# A nanobody against a cyanobacterial toxin

A binder approaching this cyanobacterial toxin had to reconcile different kinds of chemistry within a small area. Two helices presented aromatic and aliphatic side chains interspersed with charged ones, while a neighbouring strand offered backbone groups for hydrogen bonding. The problem was to cover the nonpolar surface without leaving the polar groups unsatisfied.

Target sequence: MNHFRISKLAEKDLEDIWIYLGQQNEILADQKIAQIFDKFPMLAQFPNMGTKRDELQTGIRSFPVKPYIIFYIQDSASLEIVRIFHQSRDIESQFLNDDM

Starting nanobody: QVQLVESGGGLVQAGGSLRLSCAASGRIFSIYAMGWFRQAPGKEREFVAAIDGRRGSTYYADSVKGRFTISRDNAKNTVYLQMNSLKPEDTAVYYCAATNSGPDESDPESYDYWGQGTQVTVSS

Predicted structure:
Amino acid sequence: MNHFRISKLAEKDLEDIWIYLGQQNEILADQKIAQIFDKFPMLAQFPNMGTKRDELQTGIRSFPVKPYIIFYIQDSASLEIVRIFHQSRDIESQFLNDDM
Amino acid sequence: QVQLVESGGGLVQAGGSLRLSCAASGRIFSIYAMGWFRQAPGKEREFVAAIDGRRGSTYYADSVKGRFTISRDNAKNTVYLQMNSLKPEDTAVYYCAATNSGPDESDPESYDYWGQGTQVTVSS
Repeated sequence: MNHFRISKLAEKDLEDIWIYLGQQNEILADQKIAQIFDKFPMLAQFPNMGTKRDELQTGIRSFPVKPYIIFYIQDSASLEIVRIFHQSRDIESQFLNDDM
Repeated sequence: QVQLVESGGGLVQAGGSLRLSCAASGRIFSIYAMGWFRQAPGKEREFVAAIDGRRGSTYYADSVKGRFTISRDNAKNTVYLQMNSLKPEDTAVYYCAATNSGPDESDPESYDYWGQGTQVTVSS
């Protein structure tokens, strides 16, 4: 059983990616979203495939689907997709609460 | 956030057919698994059918197999439930639900978004 869930923030990240790409080509936007989503079952089955990124958040791992990066945590019996960012973003600042 | 609106319910004679529709608002509809659940008065909500967003795999409760067919049209952001050979026991409020989680499509607690429901009444 490959159980995963997508956090509210990651769901918004996917919607934002679709909007950005879909402004030029909705078919390509759909294809990229599908490419990203299709990794989630594989990551749920093989959570150690991604790179440890404990410097960002304890227990977090990253997995690329260029030009995007999936950030996820294995929590007990399930995998949580935490964020999905474009590789060009200042990733570290996105995990620090800048409004602190 | 996804909003779901069911339609197509009504009164029908036993042996008849109805087609329910669930219109979804949202930009990434194709990643959601969609489900139909029902609840009769005095009973717990029960699973009816579900369809995977990516592969289109379908799942049915034993009580409806061979009579009900779930389908989806990703271009229209819509899920359908074709209900044939209806029985009085099918009388219930039918709810559409959506989840972006992995494959536990029959568990109502796995669904994040719910419609308001549509009444189906099957007279004997």

Residues are numbered sequentially along each chain, rather than by an antibody convention. All structures and binding outcomes here came from computation, not measurement.

The nanobody's CDR1 and CDR2 loops initially lay against the helices, and CDR3 reached the strand. Each step made one replacement in the parent, the best design up to that point.

## 1. Asn100→Ser

In CDR3, Asn100 packed against target Ile6 and hydrogen-bonded to Glu11. Serine was predicted to strengthen binding, and the variant became the parent.

Ser100 kept both interactions and also packed against Glu11. Binder Tyr32 gained packing on Glu11 and Pro103 on target His3, although binder Asp112 came close to the like-charged Glu11. The smaller side chain probably let the surfaces settle together.

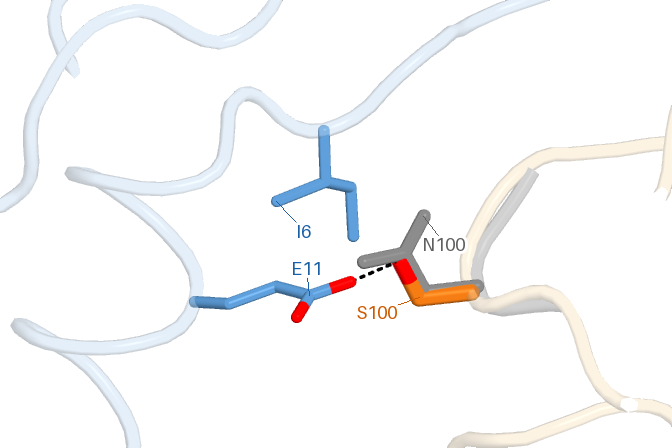
Asn100→Ser beside target Ile6 and Glu11, with the old side chain gray, the new one orange and target residues blue. The close-ups each come from a single predicted structure, whose polar contacts are dashed; a bond that most other predictions lack is treated as absent in the text.

## 2. Gly102→Ala

Gly102 of CDR3 formed a backbone-to-backbone hydrogen bond with target Phe4. The alanine variant greatly underperformed in silico.

No reliable binding mode emerged. Glycine readily adopts backbone angles unfavourable for alanine, and the loop may have needed such a shape to meet the strand.

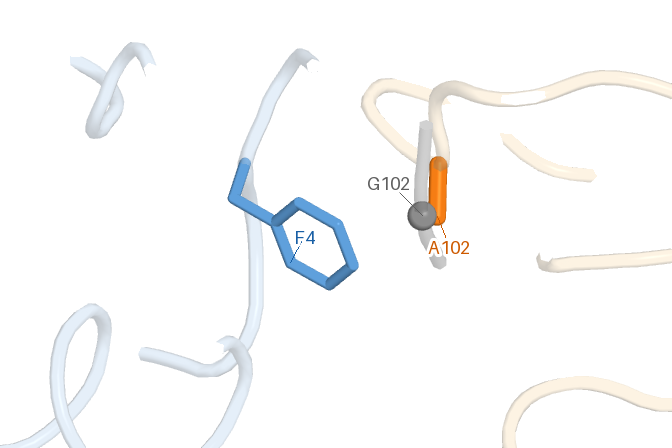
Gly102→Ala beside target Phe4.

## 3. Ser101→Ala

The parent's Ser101, also in CDR3, lay against target Arg5 and hydrogen-bonded to the backbone of Ile6. Alanine was predicted to weaken binding.

The Arg5 contact survived, but the hydrogen bond disappeared with the hydroxyl, suggesting that this small polar group helped fasten the loop to the strand.

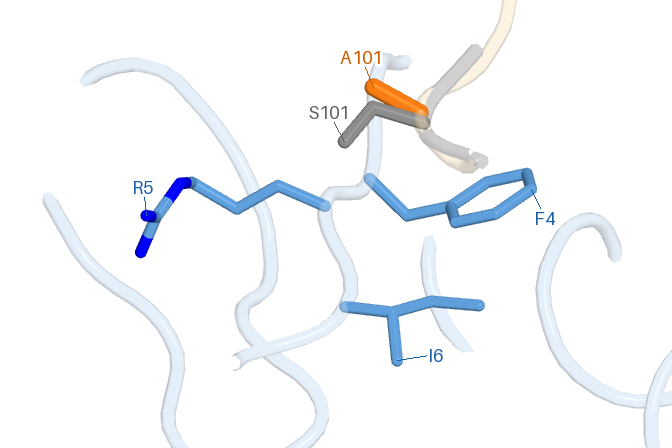
Ser101→Ala with target Phe4, Arg5 and Ile6.

## 4. Ser101→Asp

Aspartate next replaced the same serine, with its contacts to target Arg5 and the Ile6 backbone. Predicted binding weakened sharply.

Asp101 retained both contacts. Binder Gly102 gained a backbone hydrogen bond to target His3, while Ser100 lost its packing on Glu11. These shifts did not explain so large a loss, but the carboxylate formed no salt bridge with Arg5 and may have been costly to desolvate.

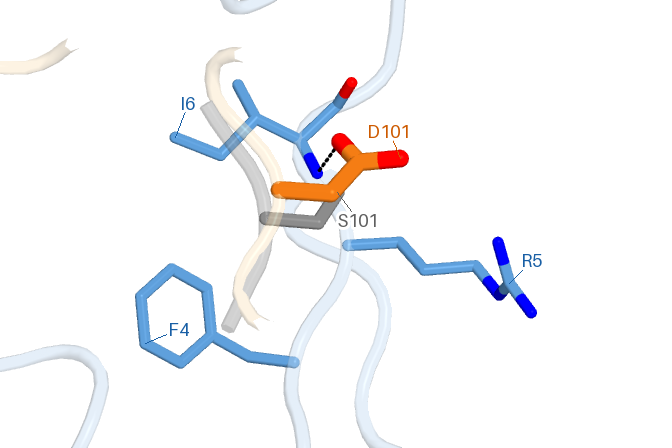
Ser101→Asp with target Phe4, Arg5 and Ile6.

## 5. Tyr113→Asn

Tyr113 of CDR3 hydrogen-bonded to target Lys8 and Glu11 and packed against the latter. With asparagine, the design fell far behind the parent in silico.

The complex could not be modelled with confidence. Although an amide can form hydrogen bonds, this one was probably too short to reach the tyrosine's partners.

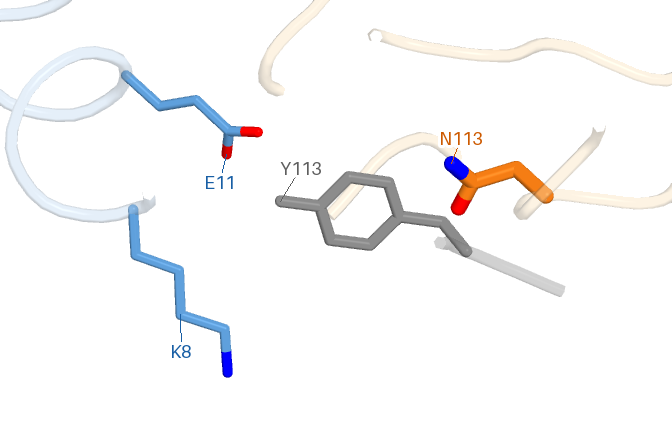
Tyr113→Asn near target Lys8 and Glu11.

## 6. Tyr113→Val

This replacement put a branched hydrocarbon in place of the tyrosine linking target Lys8 and Glu11. It was predicted to weaken binding severely.

Again the nanobody had no dependable placement. Valine offered neither the ring's reach nor its hydroxyl, so nonpolar character alone appeared insufficient.

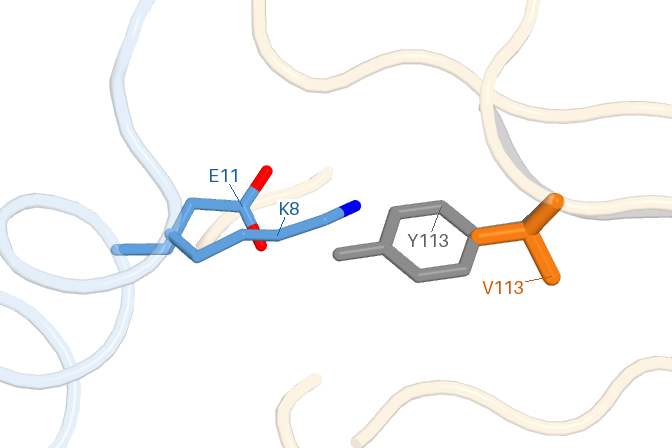
Tyr113→Val laid onto the parent's pose, near target Lys8 and Glu11.

## 7. Gly102→Asn

Asparagine was placed at the glycine whose backbone paired with target Phe4. The variant outperformed the parent in silico and was carried forward.

Asn102 preserved that pairing, hydrogen-bonded through its side chain to the backbones of target Asn2 and Phe4, and through its own backbone to His3. It also packed against His3 and Phe4. Binder Pro103 lost its packing on His3, and Asp112 was no longer close to Glu11. Asparagine tolerates glycine-like backbone angles unusually well, so it plausibly maintained the loop's shape while adding polar contacts.

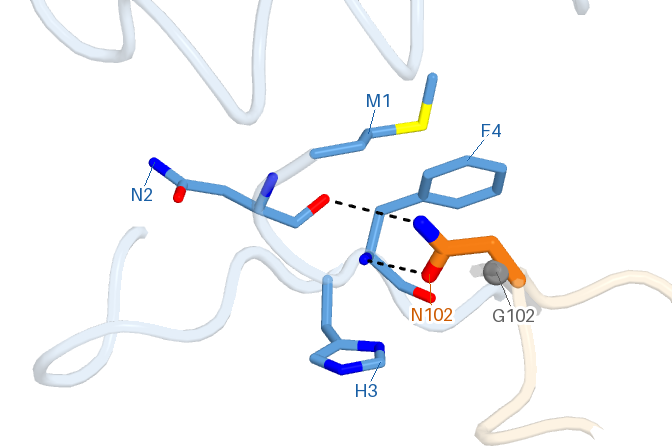
Gly102→Asn with target Met1, Asn2, His3 and Phe4.

## 8. Asn102→Ile

Isoleucine replaced the asparagine now hydrogen-bonded along target Asn2, His3 and Phe4. The computed result was far poorer than the parent's.

No convincing complex was obtained. Isoleucine could not reproduce the amide's hydrogen bonds, and its β-branch may have resisted the required backbone shape.

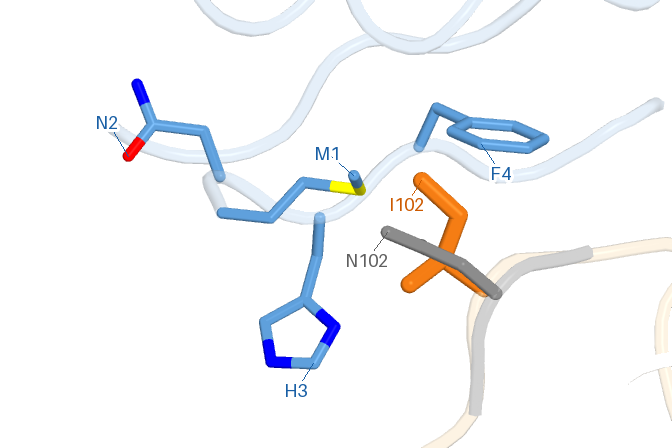
Asn102→Ile laid onto the parent's pose, with target residues Met1 to Phe4.

## 9. Pro103→Asn

Pro103 of CDR3 only grazed target His3 in this parent. Asparagine left predicted binding essentially unchanged, and proline was retained.

Asn103 brushed His3 and Phe4, while binder Asp112 again approached Glu11. The position seemed peripheral, with little dependence on proline's rigidity.

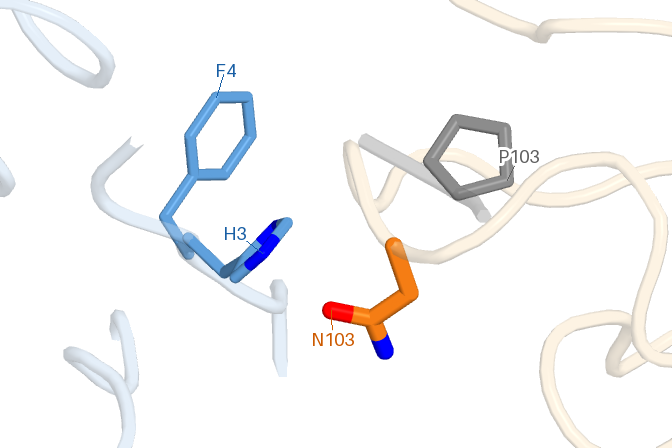
Pro103→Asn near target His3 and Phe4.

## 10. Tyr113→Arg

Arginine was substituted for the tyrosine that bonded to target Lys8 and Glu11. This design underperformed in silico.

Arg113 formed a salt bridge with Glu11, but the Lys8 bond and the packing on Glu11 were lost, as was a backbone hydrogen bond from binder framework Gln1 to Glu11. Length and charge may explain why arginine fared better than asparagine or valine. Unlike a hydroxyl, however, it could not accept a hydrogen bond from lysine.

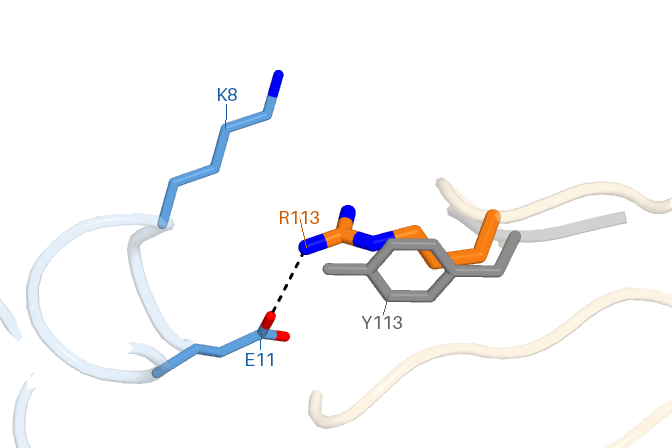
Tyr113→Arg near target Lys8 and Glu11.

## 11. Tyr32→Arg

In CDR1, Tyr32 rested against target Glu11. Arginine was predicted to weaken binding greatly.

The model gave no trustworthy arrangement of the two proteins. Despite the prospect of a salt bridge, a flexible cation was probably a poor substitute for a flat ring at a site also lined by target phenylalanines.

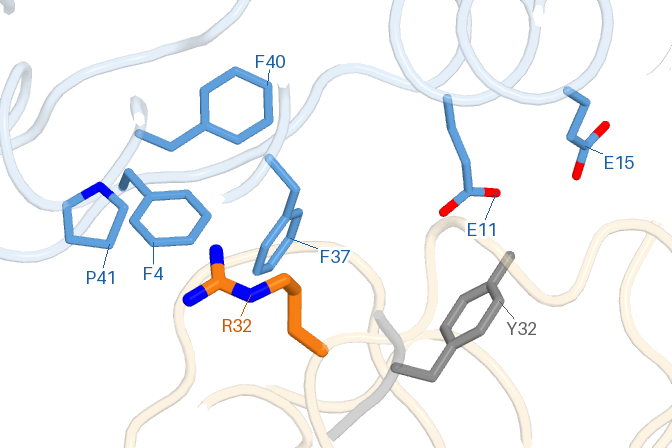
Tyr32→Arg laid onto the parent's pose, with target Phe4, Glu11, Glu15, Phe37, Phe40 and Pro41.

## 12. Ile28→Lys

Ile28 of CDR1 nestled against target Glu15, Trp18 and Ile33. The lysine variant underperformed by a wide margin in silico.

Its position on the target was left uncertain. Placing a charge against tryptophan and isoleucine likely cost more than any attraction to Glu15 could repay.

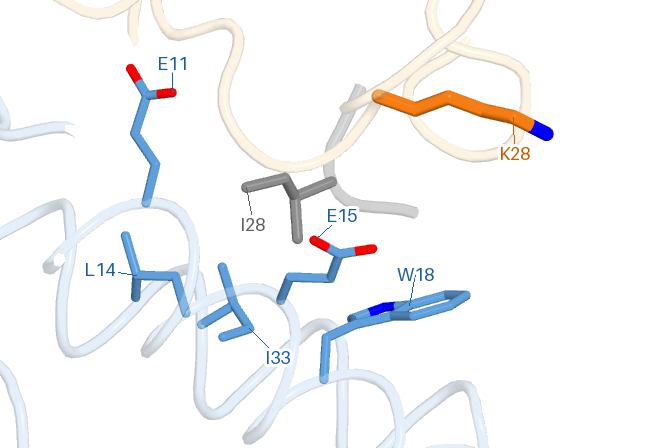
Ile28→Lys among target Glu11, Leu14, Glu15, Trp18 and Ile33.

## 13. Asn102→Phe

An aromatic ring replaced the amide that engaged the backbones of target Asn2 and Phe4. A large loss of binding was predicted.

The variant lacked a well-defined docking geometry. With alanine, isoleucine and phenylalanine all faring badly, size alone was an unlikely cause. Backbone preference, supplemented by asparagine's hydrogen bonds, fitted the series better.

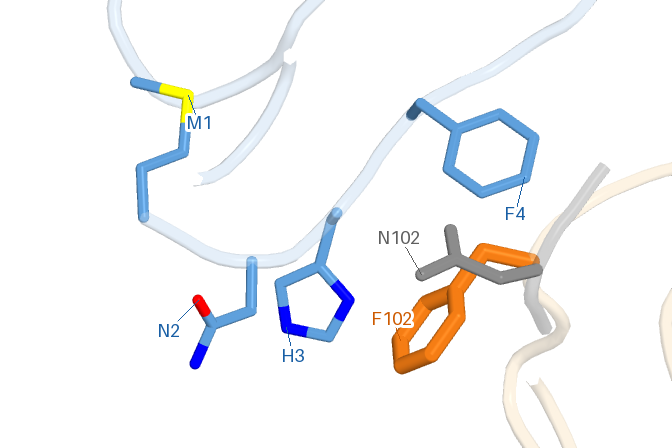
Asn102→Phe with target residues Met1 to Phe4.

## 14. Asp112→Lys

Asp112 of CDR3 made only glancing contact with target Lys8. Reversing its charge weakened predicted binding.

Lys112 nevertheless gained a salt bridge with Glu11 and a hydrogen bond to the backbone of target Ile6. These contacts did not account for the outcome, though repulsion from Lys8 or an effect on the loop itself was possible.

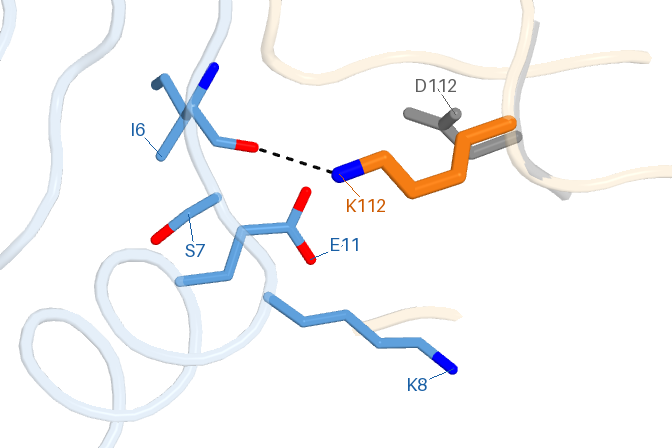
Asp112→Lys with target Ile6, Ser7, Lys8 and Glu11.

## 15. Tyr32→Leu

Leucine took the place of the CDR1 ring that lay on target Glu11. In silico, the variant greatly underperformed the parent.

No credible pose resulted. Since neither a cation nor an aliphatic group could stand in, the site probably favoured tyrosine's flat shape, perhaps along with its capacity to hydrogen-bond to Glu11.

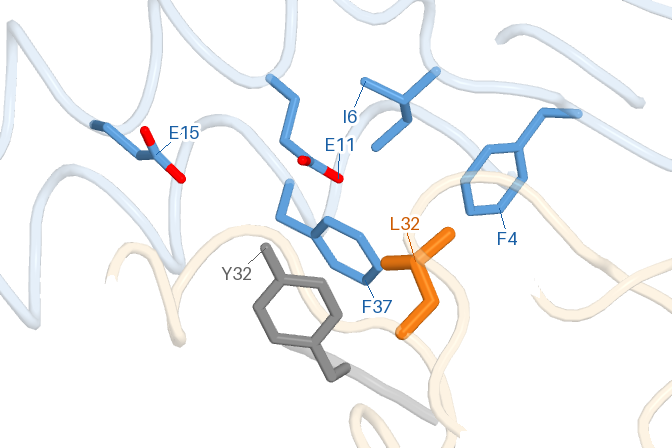
Tyr32→Leu laid onto the parent's pose, with target Phe4, Ile6, Glu11, Glu15 and Phe37.

## 16. Ser100→Ala

Ser100 of CDR3 hydrogen-bonded to target Glu11 in the parent. Removing its hydroxyl was predicted to strengthen binding, and this design became the new parent.

Ala100 gave up the bond and made only light contact with target Phe4, Ile6, Glu11 and Phe37. The progression from asparagine through serine to alanine suggested that a compact, easily desolvated side chain suited this largely nonpolar spot, especially as other binder residues already engaged Glu11.

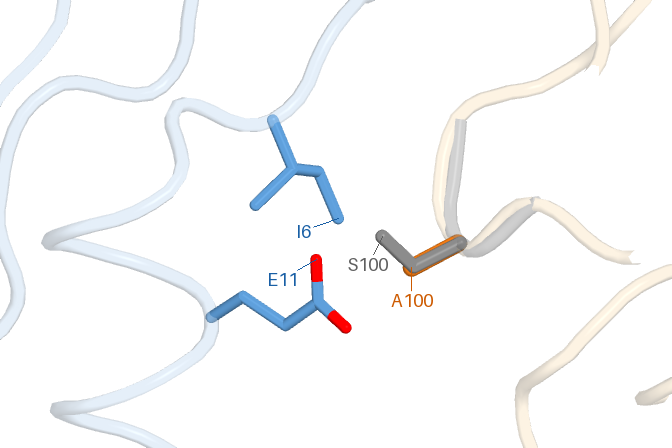
Ser100→Ala beside target Ile6 and Glu11.

## 17. Gly53→Ala

Gly53 of CDR2 had no consistent contact with the target. Alanine performed about equally in silico, so the parent was kept.

The added methyl group just reached target Phe37, apparently covering too little surface to matter.

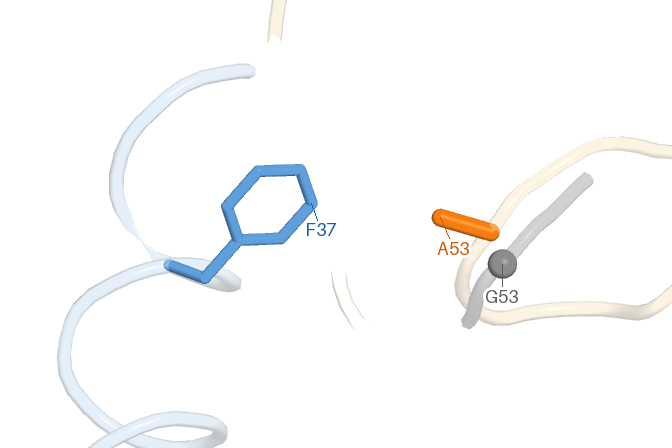
Gly53→Ala near target Phe37.

## 18. Arg54→Trp

Arg54 of CDR2 lay across target Ala34 and Phe37 and formed a salt bridge with Asp38. Tryptophan was predicted to weaken binding.

Trp54 packed against Phe37 and Pro41 but lost both Ala34 and the salt bridge. Arginine probably suited this boundary because it combined a hydrocarbon stem with a charged tip.

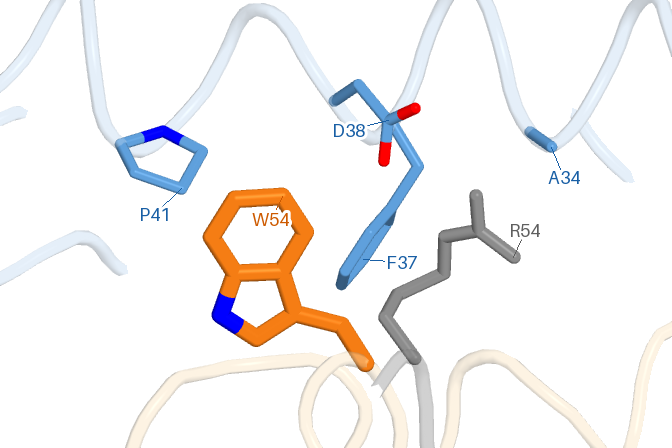
Arg54→Trp with target Ala34, Phe37, Asp38 and Pro41.

## The resulting design

The best design was that of step 16, differing from the start by Asn100→Ala/Gly102→Asn. It far outperformed the starting nanobody in silico, although its interface was predicted with only moderate confidence.

Final nanobody: QVQLVESGGGLVQAGGSLRLSCAASGRIFSIYAMGWFRQAPGKEREFVAAIDGRRGSTYYADSVKGRFTISRDNAKNTVYLQMNSLKPEDTAVYYCAATASNPDESDPESYDYWGQGTQVTVSS

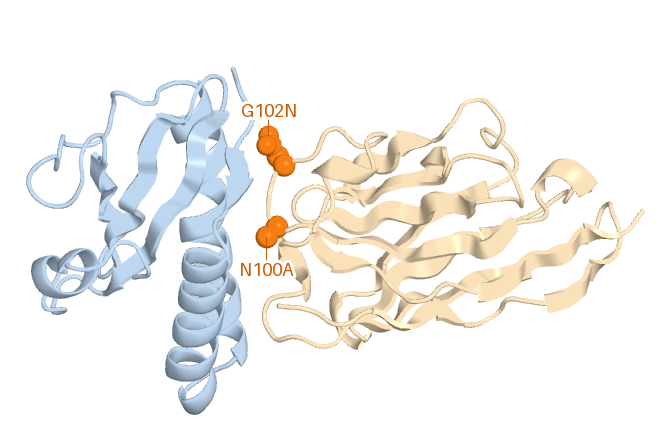
The final complex, with the target pale blue, the binder pale orange and the side chains that differ from the start as orange spheres.

## What this target asked of a binder

Along the target strand, the predictions favoured small polar groups that met the backbone: binder Ser101 at Ile6, and Asn102 at Asn2 and Phe4. Beside them, position 100 did best with a compact alanine. Around target Glu11 they favoured tyrosines at binder positions 32 and 113, both packing and hydrogen-bonding, with Tyr113 also reaching Lys8.

On the helices, they favoured nonpolar Ile28 against target Trp18 and Ile33, and Arg54 spanning Phe37 and Asp38. Binder Arg27 on Trp18 and Ile19, Ile31 on Phe37, and the Gln1 backbone at Glu11 and Glu15 completed the interface but were never varied. Positions 53 and 103 each tolerated the one replacement tried.

The predictions argued against nonpolar side chains at 102, alanine or aspartate at 101, loss of either tyrosine, and loss of the salt bridge at 54. They also discouraged adding charge simply because an opposite charge lay nearby: cations at 28, 32, 112 and 113 all weakened modelled binding, even where a salt bridge formed.